# Side-chain swaps in a minibinder against a Cellvibrionales dioxygenase domain

The starting design is a 64-residue helical minibinder that lies across strands, loops and a helix of its target, a prolyl 4-hydroxylase alpha subunit Fe(2+) 2OG dioxygenase domain-containing protein from a Cellvibrionales bacterium.

Target sequence: MFIQDDYCPDKKLLQELSDKAKWQELAGRFHWWDGWWAGEPRNTWEYIIKMIWEAQGVEGKIAGFEYWCNILESDNQQTNHLGWHRDKDELLKEESGEIVCPMVGTIFYGYPHEIEGGFLEIATEDTFTDVERIRPIYNRVVIMDVSKQHRVTRIYRGTRIGLQINLWLKKPETFRNGDIETTSSY

Starting binder: SEQAKKRDRFILEVFAKRAKRKGITEEALAKILISSGFLKKWIEDGLLSDKEDLREELKKLFEE

The predicted pose of the binder on its target:
Amino acid sequence: MFIQDDYCPDKKLLQELSDKAKWQELAGRFHWWDGWWAGEPRNTWEYIIKMIWEAQGVEGKIAGFEYWCNILESDNQQTNHLGWHRDKDELLKEESGEIVCPMVGTIFYGYPHEIEGGFLEIATEDTFTDVERIRPIYNRVVIMDVSKQHRVTRIYRGTRIGLQINLWLKKPETFRNGDIETTSSY
Amino acid sequence: SEQAKKRDRFILEVFAKRAKRKGITEEALAKILISSGFLKKWIEDGLLSDKEDLREELKKLFEE
């Protein structure tokens, strides 16, 4: 994983993101954006995607970005962690068995959460013998290969929030009919 | 900066490893990295000098 601390210098934006309700407006859906070369950012989240990925040099010729947030609550057994998974085109896997993954992912920890536990872990190998662990430090960006097994460890106190952004070379079938509910039938 | 080059190197290595695993050729990946703007950024940051340097670097990464 690659880490950049104190990432966002925009204090007004960070103040907006300190409001849990703003993240709740994003929650519950997986979102797709074709990128700024196809149209202006439509919301705060697409503005953040542009801030991160334009700085990396992207000018177009990729399909776009998948984005969502996870709001993980220490007092809810269903949402106090995320199990080991790989990011993939879930609908394509369901329909064809083919596994296609985002090329690269980022996580931006824009919420000033005060938590115990809730580490991001990524397995470097399928054997889980080498696991890299990252603290979800406020105003940190993590760049990672989201096709590898990764998880969030149990949160013992507080609420953990982050913006997940996946860069895709080819638009996943998951979004062929627009944005998708996190509990959808695909 | 040195941190920008390290980030750029990490992204290049992710792209190469993922492309190799999926059978995307080094030439096809090079075209994507050139047309998407990544190569331009990597030259500006001092990671690579030109398109040929990209192709040589991808050749090395694909052989790993």
């Amino acid at each position: 994983m690659f880490i950049q601390d104190d990432y966002c210098p925009d204090k007004k934006l960070l103040q907006e993101l300190s409001d849990k309700a703003k993240w709740q407006e994003l929650a519950g859906r997986f979102h797709w954006w074709d990128g700024w070369w196809a149209g202006e950012p439509r919301n705060t989240w697409e503005y953040i995607i542009k801030m991160i990925w334009e700085a990396q040099g992207v000018e177009g010729k990729i399909a776009g970005f998948e984005y969502w947030c996870n709001i993980l609550e220490s007092d809810n057994q269903q949402t106090n962690h995320l199990g080991w998974h790989r990011d993939k085109d879930e609908l394509l896997k369901e329909e064809s068995g083919e596994i296609v993954c985002p090329m690269v992912g980022t996580i931006f920890y824009g919420y000033p959460h005060e938590i115990e536990g809730g580490f991001l872990e990524i397995a470097t190998e399928d054997t889980f013998t080498d696991v890299e662990r990252i603290r979800p430090i406020y105003n940190r960006v993590v760049i990672m290969d989201v096709s590898k097994q990764h998880r969030v460890t149990r949160i013992y106190r507080g609420t953990r929030i982050g913006l997940q952004i996946n860069l895709w070379l080819k638009k996943p079938e998951t979004f062929r009919n627009g944005d998708i509910e996190t509990t959808s039938s695909y | 900066s040195e941190q920008a080059k390290k980030r750029d190197r990490f992204i290049l290595e992710v792209f190469a490893k993922r492309a190799k695993r999926k059978g995307i050729t080094e030439e096809a990946l090079a075209k994507i990295l050139i047309s998407s703007g990544f190569l331009k950024k990597w030259i500006e940051d001092g990671l690579l000098s030109d398109k040929e340097d990209l192709r040589e670097e991808l050749k090395k990464l694909f052989e790993e």

Binder helix 1 makes most of the contacts, running from target Phe2 past Ile143 and Asp145 to the region around Met103. Helix 2 meets target Glu59, Lys61 and Leu169, while helix 3 rests against target Trp53 and Gln56 through Glu59. All structures and binding effects here are computed, not measured. Every swap is in the binder.

## 1. Phe15Asp, Arg18Phe and Lys40Ser

Tested together, these swaps should leave predicted binding far behind the starting design. No reliable pose emerges. Originally, Phe15 packs against target Met103, Val104 and Leu169, while Arg18 and Lys40 form salt bridges with target Asp145 and Glu59. Putting a charge on a hydrophobic patch and removing both bridges could each contribute.

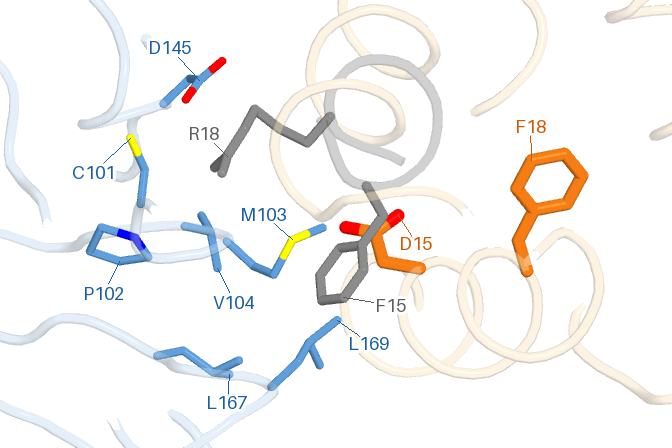
Arg18Phe and Phe15Asp overlaid on the earlier pose near target Met103, Val104 and Asp145, with old side chains gray, new ones orange and target residues blue. Each close-up shows one of several predicted models, with close polar atoms joined by dashes; only those that persist from model to model count as bonds in the text.

## 2. Arg7Ala, Phe10Glu and Lys22Ile

Against the starting design, the computed outcome is strongly negative for binding. Arg7 and Phe10 normally cover target Phe2 and Ile143, and Lys22 hydrogen-bonds to the backbone of target Ile99. The variant cannot be placed with confidence, plausibly because alanine and glutamate cover that nonpolar surface poorly, although no swap is isolated.

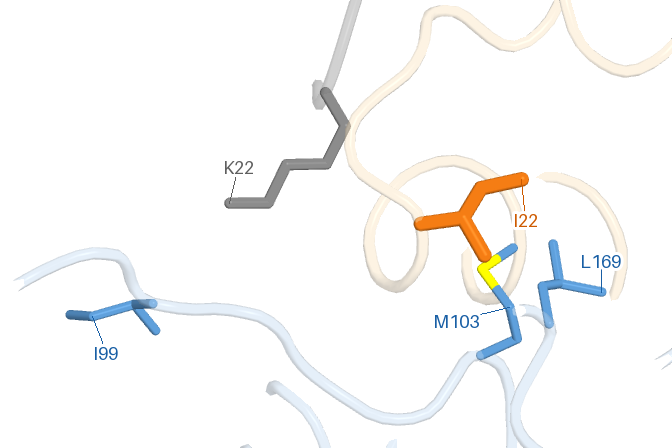
Lys22Ile overlaid on the earlier pose, with target Ile99, Met103 and Leu169.

## 3. Val14His, Phe15Leu and Ala19Val

With these swaps, the binder ends up binding much worse in the prediction. Its position becomes uncertain. Val14 and Phe15 both sit against target Val104 in the starting design, whereas Ala19 makes no consistent contact. A bulkier, polar histidine and a smaller leucine may fit this shared surface badly.

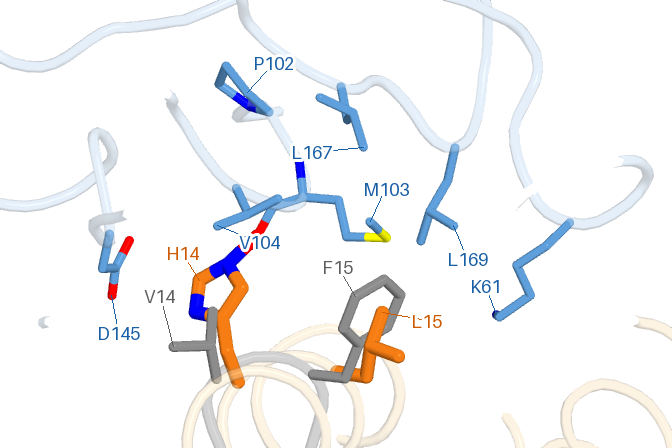
Val14His and Phe15Leu near target Met103, Val104 and Asp145.

## 4. Gly37Glu

For Gly37Glu, the prediction is a large loss of affinity. Gly37, in the loop between helices 2 and 3, only grazes target Gly57 and Glu59, yet the variant has no dependable pose. The turn may need glycine's backbone freedom, or the new carboxylate may repel target Glu59.

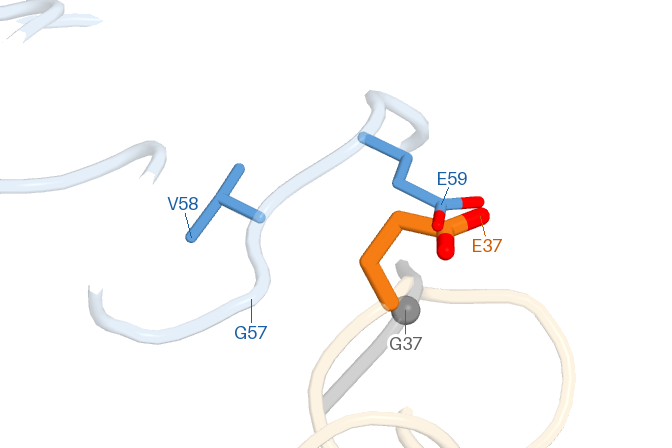
Gly37Glu overlaid on the earlier pose, beside target Gly57, Val58 and Glu59.

## 5. Ser36Ala

Carrying Ser36Ala, the binder forms a modelled interaction stronger than that of the starting design. Residue 36 keeps its backbone-to-backbone hydrogen bond with target Glu59, which needs no hydroxyl, and binder Lys41 gains one to the backbone of target Ala55. Alanine favors helices and may steady the end of helix 2. The swap is kept, giving a new best design so far.

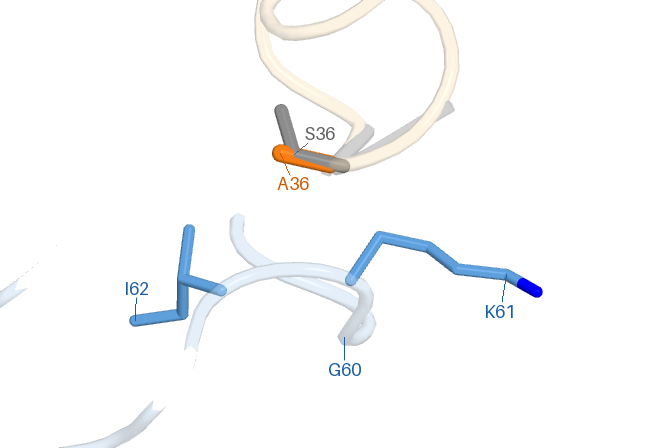
Ser36Ala beside target Gly60, Lys61 and Ile62.

## 6. Gln3Ala

Gln3Ala is expected to come out behind the best design so far. Near the start of helix 1, glutamine lies against target Phe2, which alanine scarcely reaches. The longer side chain probably helps cover the ring, and Gln3 stays.

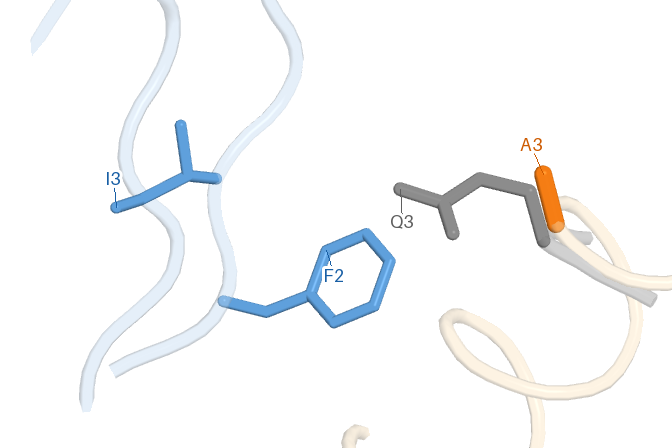
Gln3Ala near target Phe2 and Ile3.

## 7. Phe15Leu, Ala36Gly and Phe38Leu

Relative to the best design so far, the computed effect on binding is sharply negative. No convincing pose remains. Beforehand, Phe15 contacts target Met103, Phe38 contacts target Trp53 and Val58, and Ala36 bonds to the target Glu59 backbone. Two smaller hydrophobes and a more flexible helix end may jointly loosen the fit.

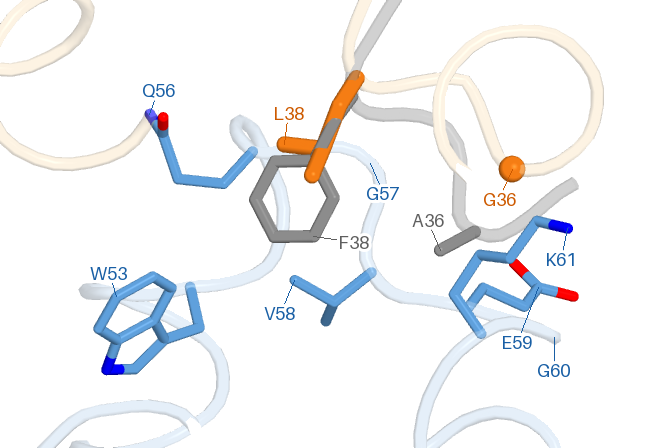
Phe38Leu and Ala36Gly near target Trp53, Val58 and Glu59.

## 8. Arg18Met

As for Arg18Met, predicted binding ends up much worse. Arginine pairs with target Asp145 and hydrogen-bonds to the backbone of target Cys101, Pro102 and Met103. Methionine can do neither, and the binder adopts a different pose, with Met18 against target Phe2, Trp53, Gln56 and Ile143. Arginine's polar tip therefore seems to help hold helix 1 in register.

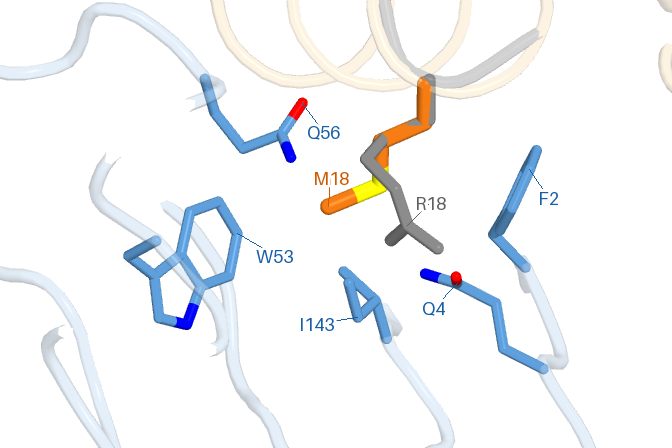
Arg18Met near target Phe2, Trp53, Gln56 and Ile143, with the earlier binder overlaid on the variant's pose.

## 9. Ser35Arg

The prediction for Ser35Arg is a steep drop in affinity. Serine on helix 2 sits against target Lys61, but arginine finds no lasting partner. Repulsion between the two positive side chains is a likely reason, and added bulk may also matter.

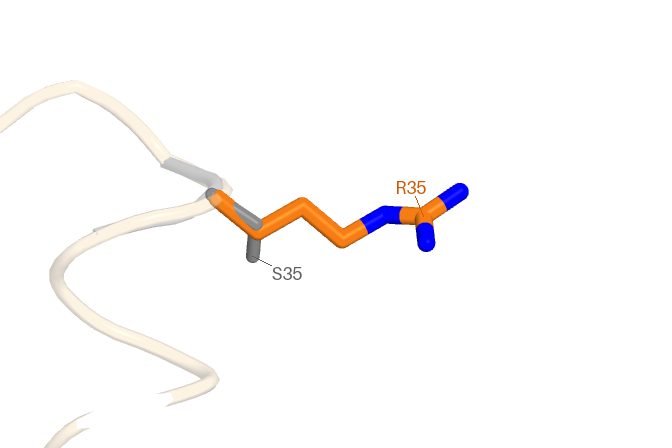
Ser35Arg, with the earlier binder overlaid on the variant's pose and no target residue near enough to draw.

## 10. Lys6Gln

With Lys6Gln, the modelled interaction roughly matches that of the best design so far. Both side chains lie against target Phe2, suggesting that this helix 1 contact does not depend on charge. Lys6 is retained.

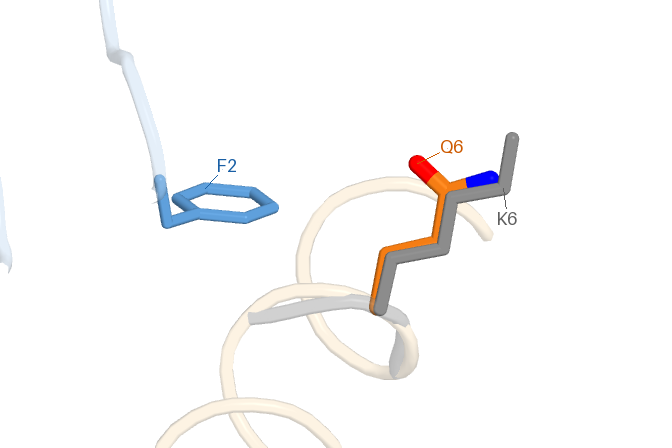
Lys6Gln beside target Phe2.

## 11. Phe38Ser

If Phe38Ser is tested, it should fall far behind the best design so far in predicted binding. The phenyl ring on helix 3 packs against target Trp53 and Val58, and without it no trustworthy pose is found. Small, polar serine presumably leaves this hydrophobic spot unfilled.

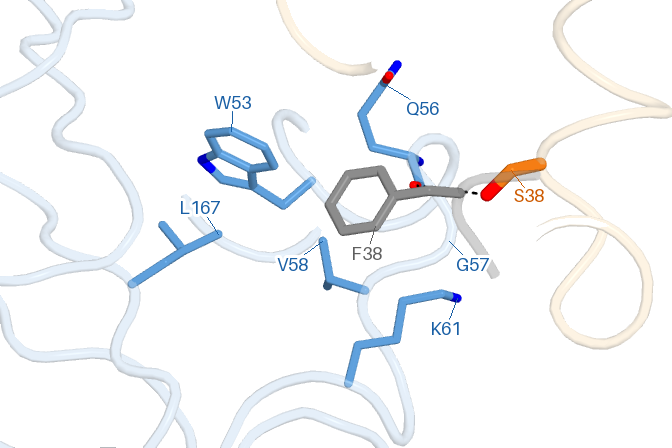
Phe38Ser near target Trp53, Gln56 and Val58.

## 12. Arg21Ser, Lys22Gln and Ser35Glu

Computed against the best design so far, this combination is positive for binding. Ser21 removes a positive charge near target Arg86. Gln22 trades lysine's hydrogen bond to the target Ile99 backbone for one to Cys101, and packs against target Val100. Glu35 keeps the contact with target Lys61 and offers it an opposite charge, though no salt bridge appears.

Elsewhere, binder Ile11 and Phe15 gain contacts with target Trp53 and Val104, respectively, while Arg18 loses its hydrogen bonds to the target backbone. Better charge matching may explain the gain, but no swap can be credited alone. All three are carried forward.

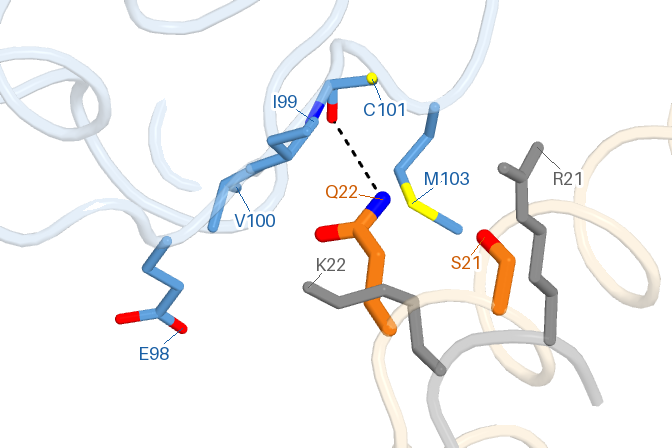
Lys22Gln and Arg21Ser near target Ile99, Val100 and Cys101.

## 13. Arg18Thr, Gln22Phe and Glu35Thr

With this trio, the binder is predicted to bind far worse than the best design so far. It has no settled pose. Threonine cannot reproduce the salt bridge from Arg18 to target Asp145, phenylalanine cannot supply a side-chain hydrogen bond to target Cys101, and the negative charge beside target Lys61 disappears. Any of these could contribute.

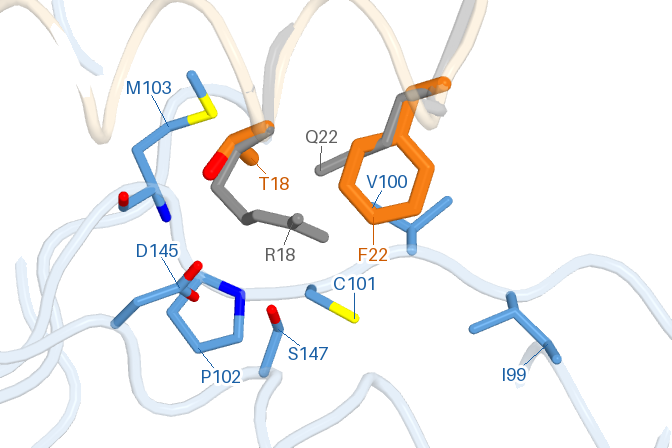
Arg18Thr and Gln22Phe overlaid on the earlier pose, near target Val100, Cys101 and Asp145.

## 14. Phe10Leu, Phe15Trp and Gly37Leu

The expected outcome for these swaps is a large loss of affinity. They shrink the side chain covering target Met1, Phe2, Ile143 and Met144, enlarge the one on target Met103 and Val104, and replace the loop glycine. No pose is well supported, so the cause is unresolved, but keeping these side chains nonpolar appears insufficient.

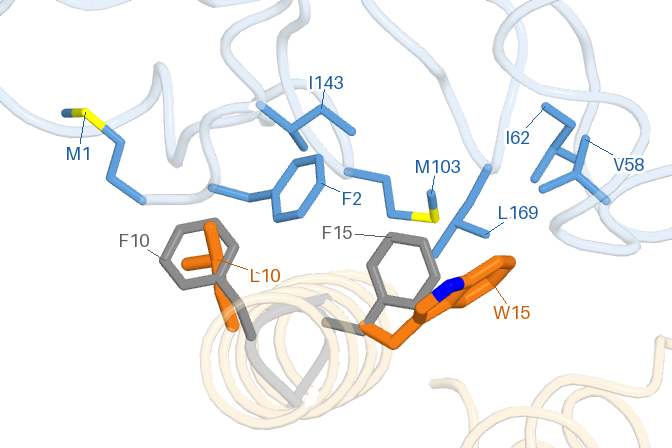
Phe10Leu and Phe15Trp near target Phe2, Met103 and Ile143.

## 15. Ile32Gln, Glu35Leu and Ala36Tyr

Carrying these swaps, the binder forms a much weaker modelled interaction than the best design so far. Residues 32 and 35 lose their contacts with target Leu169 and Lys61, and Tyr36 reaches Leu169 instead of bonding to the target Glu59 backbone. The pose shifts, restoring backbone hydrogen bonds from Arg18 but separating Ile11 from target Ile143 and Phe15 from target Val104. Remodelling helix 2 thus seems to disturb helix 1 too.

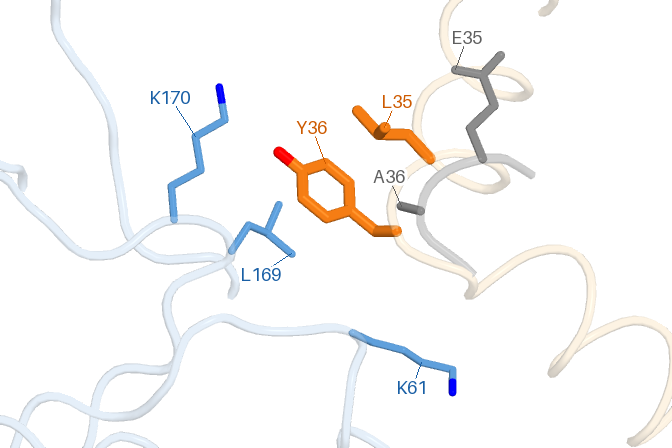
Ala36Tyr and Glu35Leu near target Lys61, Leu169 and Lys170, with the earlier binder overlaid on the variant's pose.

## 16. Gln3Phe, Arg7Leu and Phe10Tyr

In predicted binding, this design should trail the best design so far by a wide margin. Phe3 still meets target Phe2. Leu7 adds contact with target Trp53 but lacks arginine's hydrogen bond to target Gln56, while Tyr10 leaves target Ile143 and bonds to the Asp145 backbone. As the pose shifts, binder Ile11 and Phe15 again lose target Ile143 and Val104. The new contacts apparently fail to compensate.

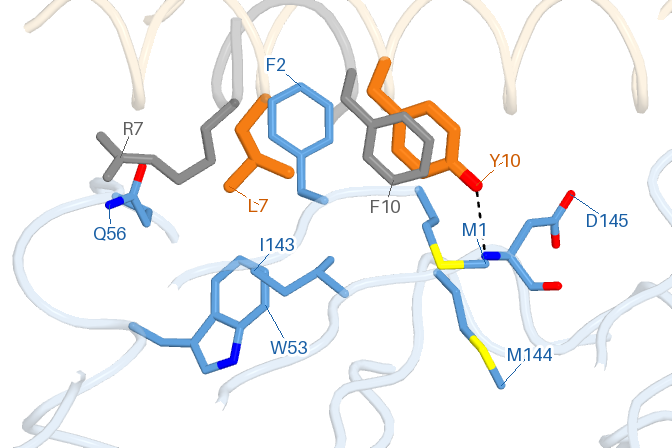
Phe10Tyr and Arg7Leu near target Phe2, Gln56, Ile143 and Asp145.

## 17. Lys17His

For Lys17His, the computed outcome is essentially flat for binding. Histidine makes no persistent contact and removes a like-charge pairing with target Lys148. Neighboring binder Arg18 gains contact with target Cys101 but loses its salt bridge to Asp145. These effects may cancel or simply be small, and Lys17 stays.

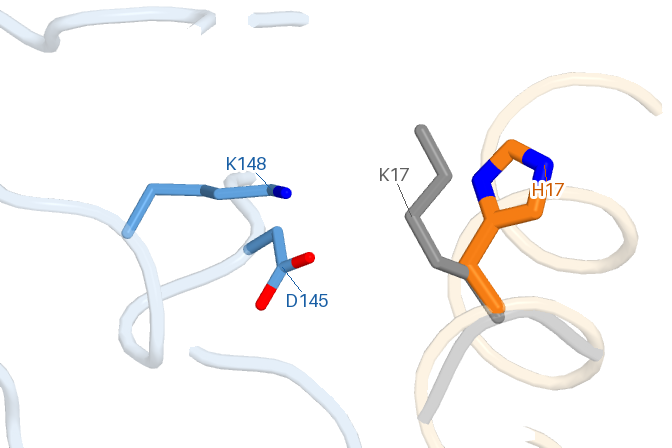
Lys17His near target Asp145 and Lys148.

## The final design and what the target favors

The best design overall is design 12, carrying Arg21Ser, Lys22Gln, Ser35Glu and Ser36Ala. Its interface is modelled with confidence, and it is predicted to bind far better than the start.

Final binder: SEQAKKRDRFILEVFAKRAKSQGITEEALAKILIEAGFLKKWIEDGLLSDKEDLREELKKLFEE

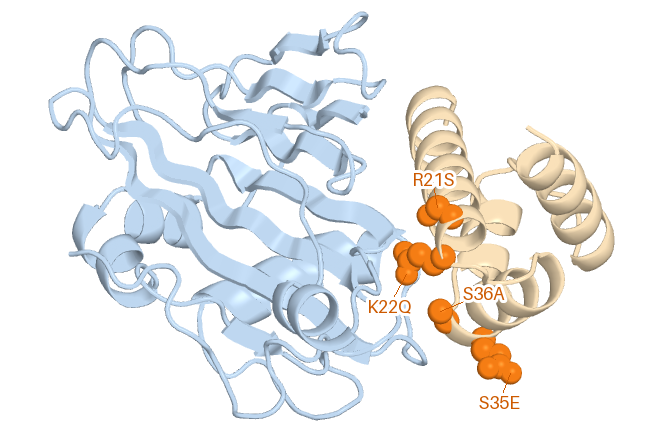
The final complex, with the target pale blue, the binder pale orange and side chains that differ from the start as orange spheres.

The predictions favor a closely fitted hydrophobic core: binder Phe10 and Ile11 over target Ile143, Val14 and Phe15 against target Val104, Ile32 on target Leu169, and Phe38 on target Trp53 and Val58. Of these, only Phe38 is tested alone.

Around that core, they favor arginine at binder position 18, facing target Asp145, and a side chain long enough at position 3 to reach target Phe2. Arg7 and Lys40 supply polar links to target Gln56 and Glu59. Alanine suits position 36 and glycine the turn at 37. Ser21, Gln22 and Glu35 are favored as a group, while positions 6 and 17 tolerate glutamine and histidine, respectively.

The predictions argue against placing arginine beside target Lys61, replacing the loop glycine, exchanging core rings for small or charged groups, and trading the polar anchors for hydrophobic side chains.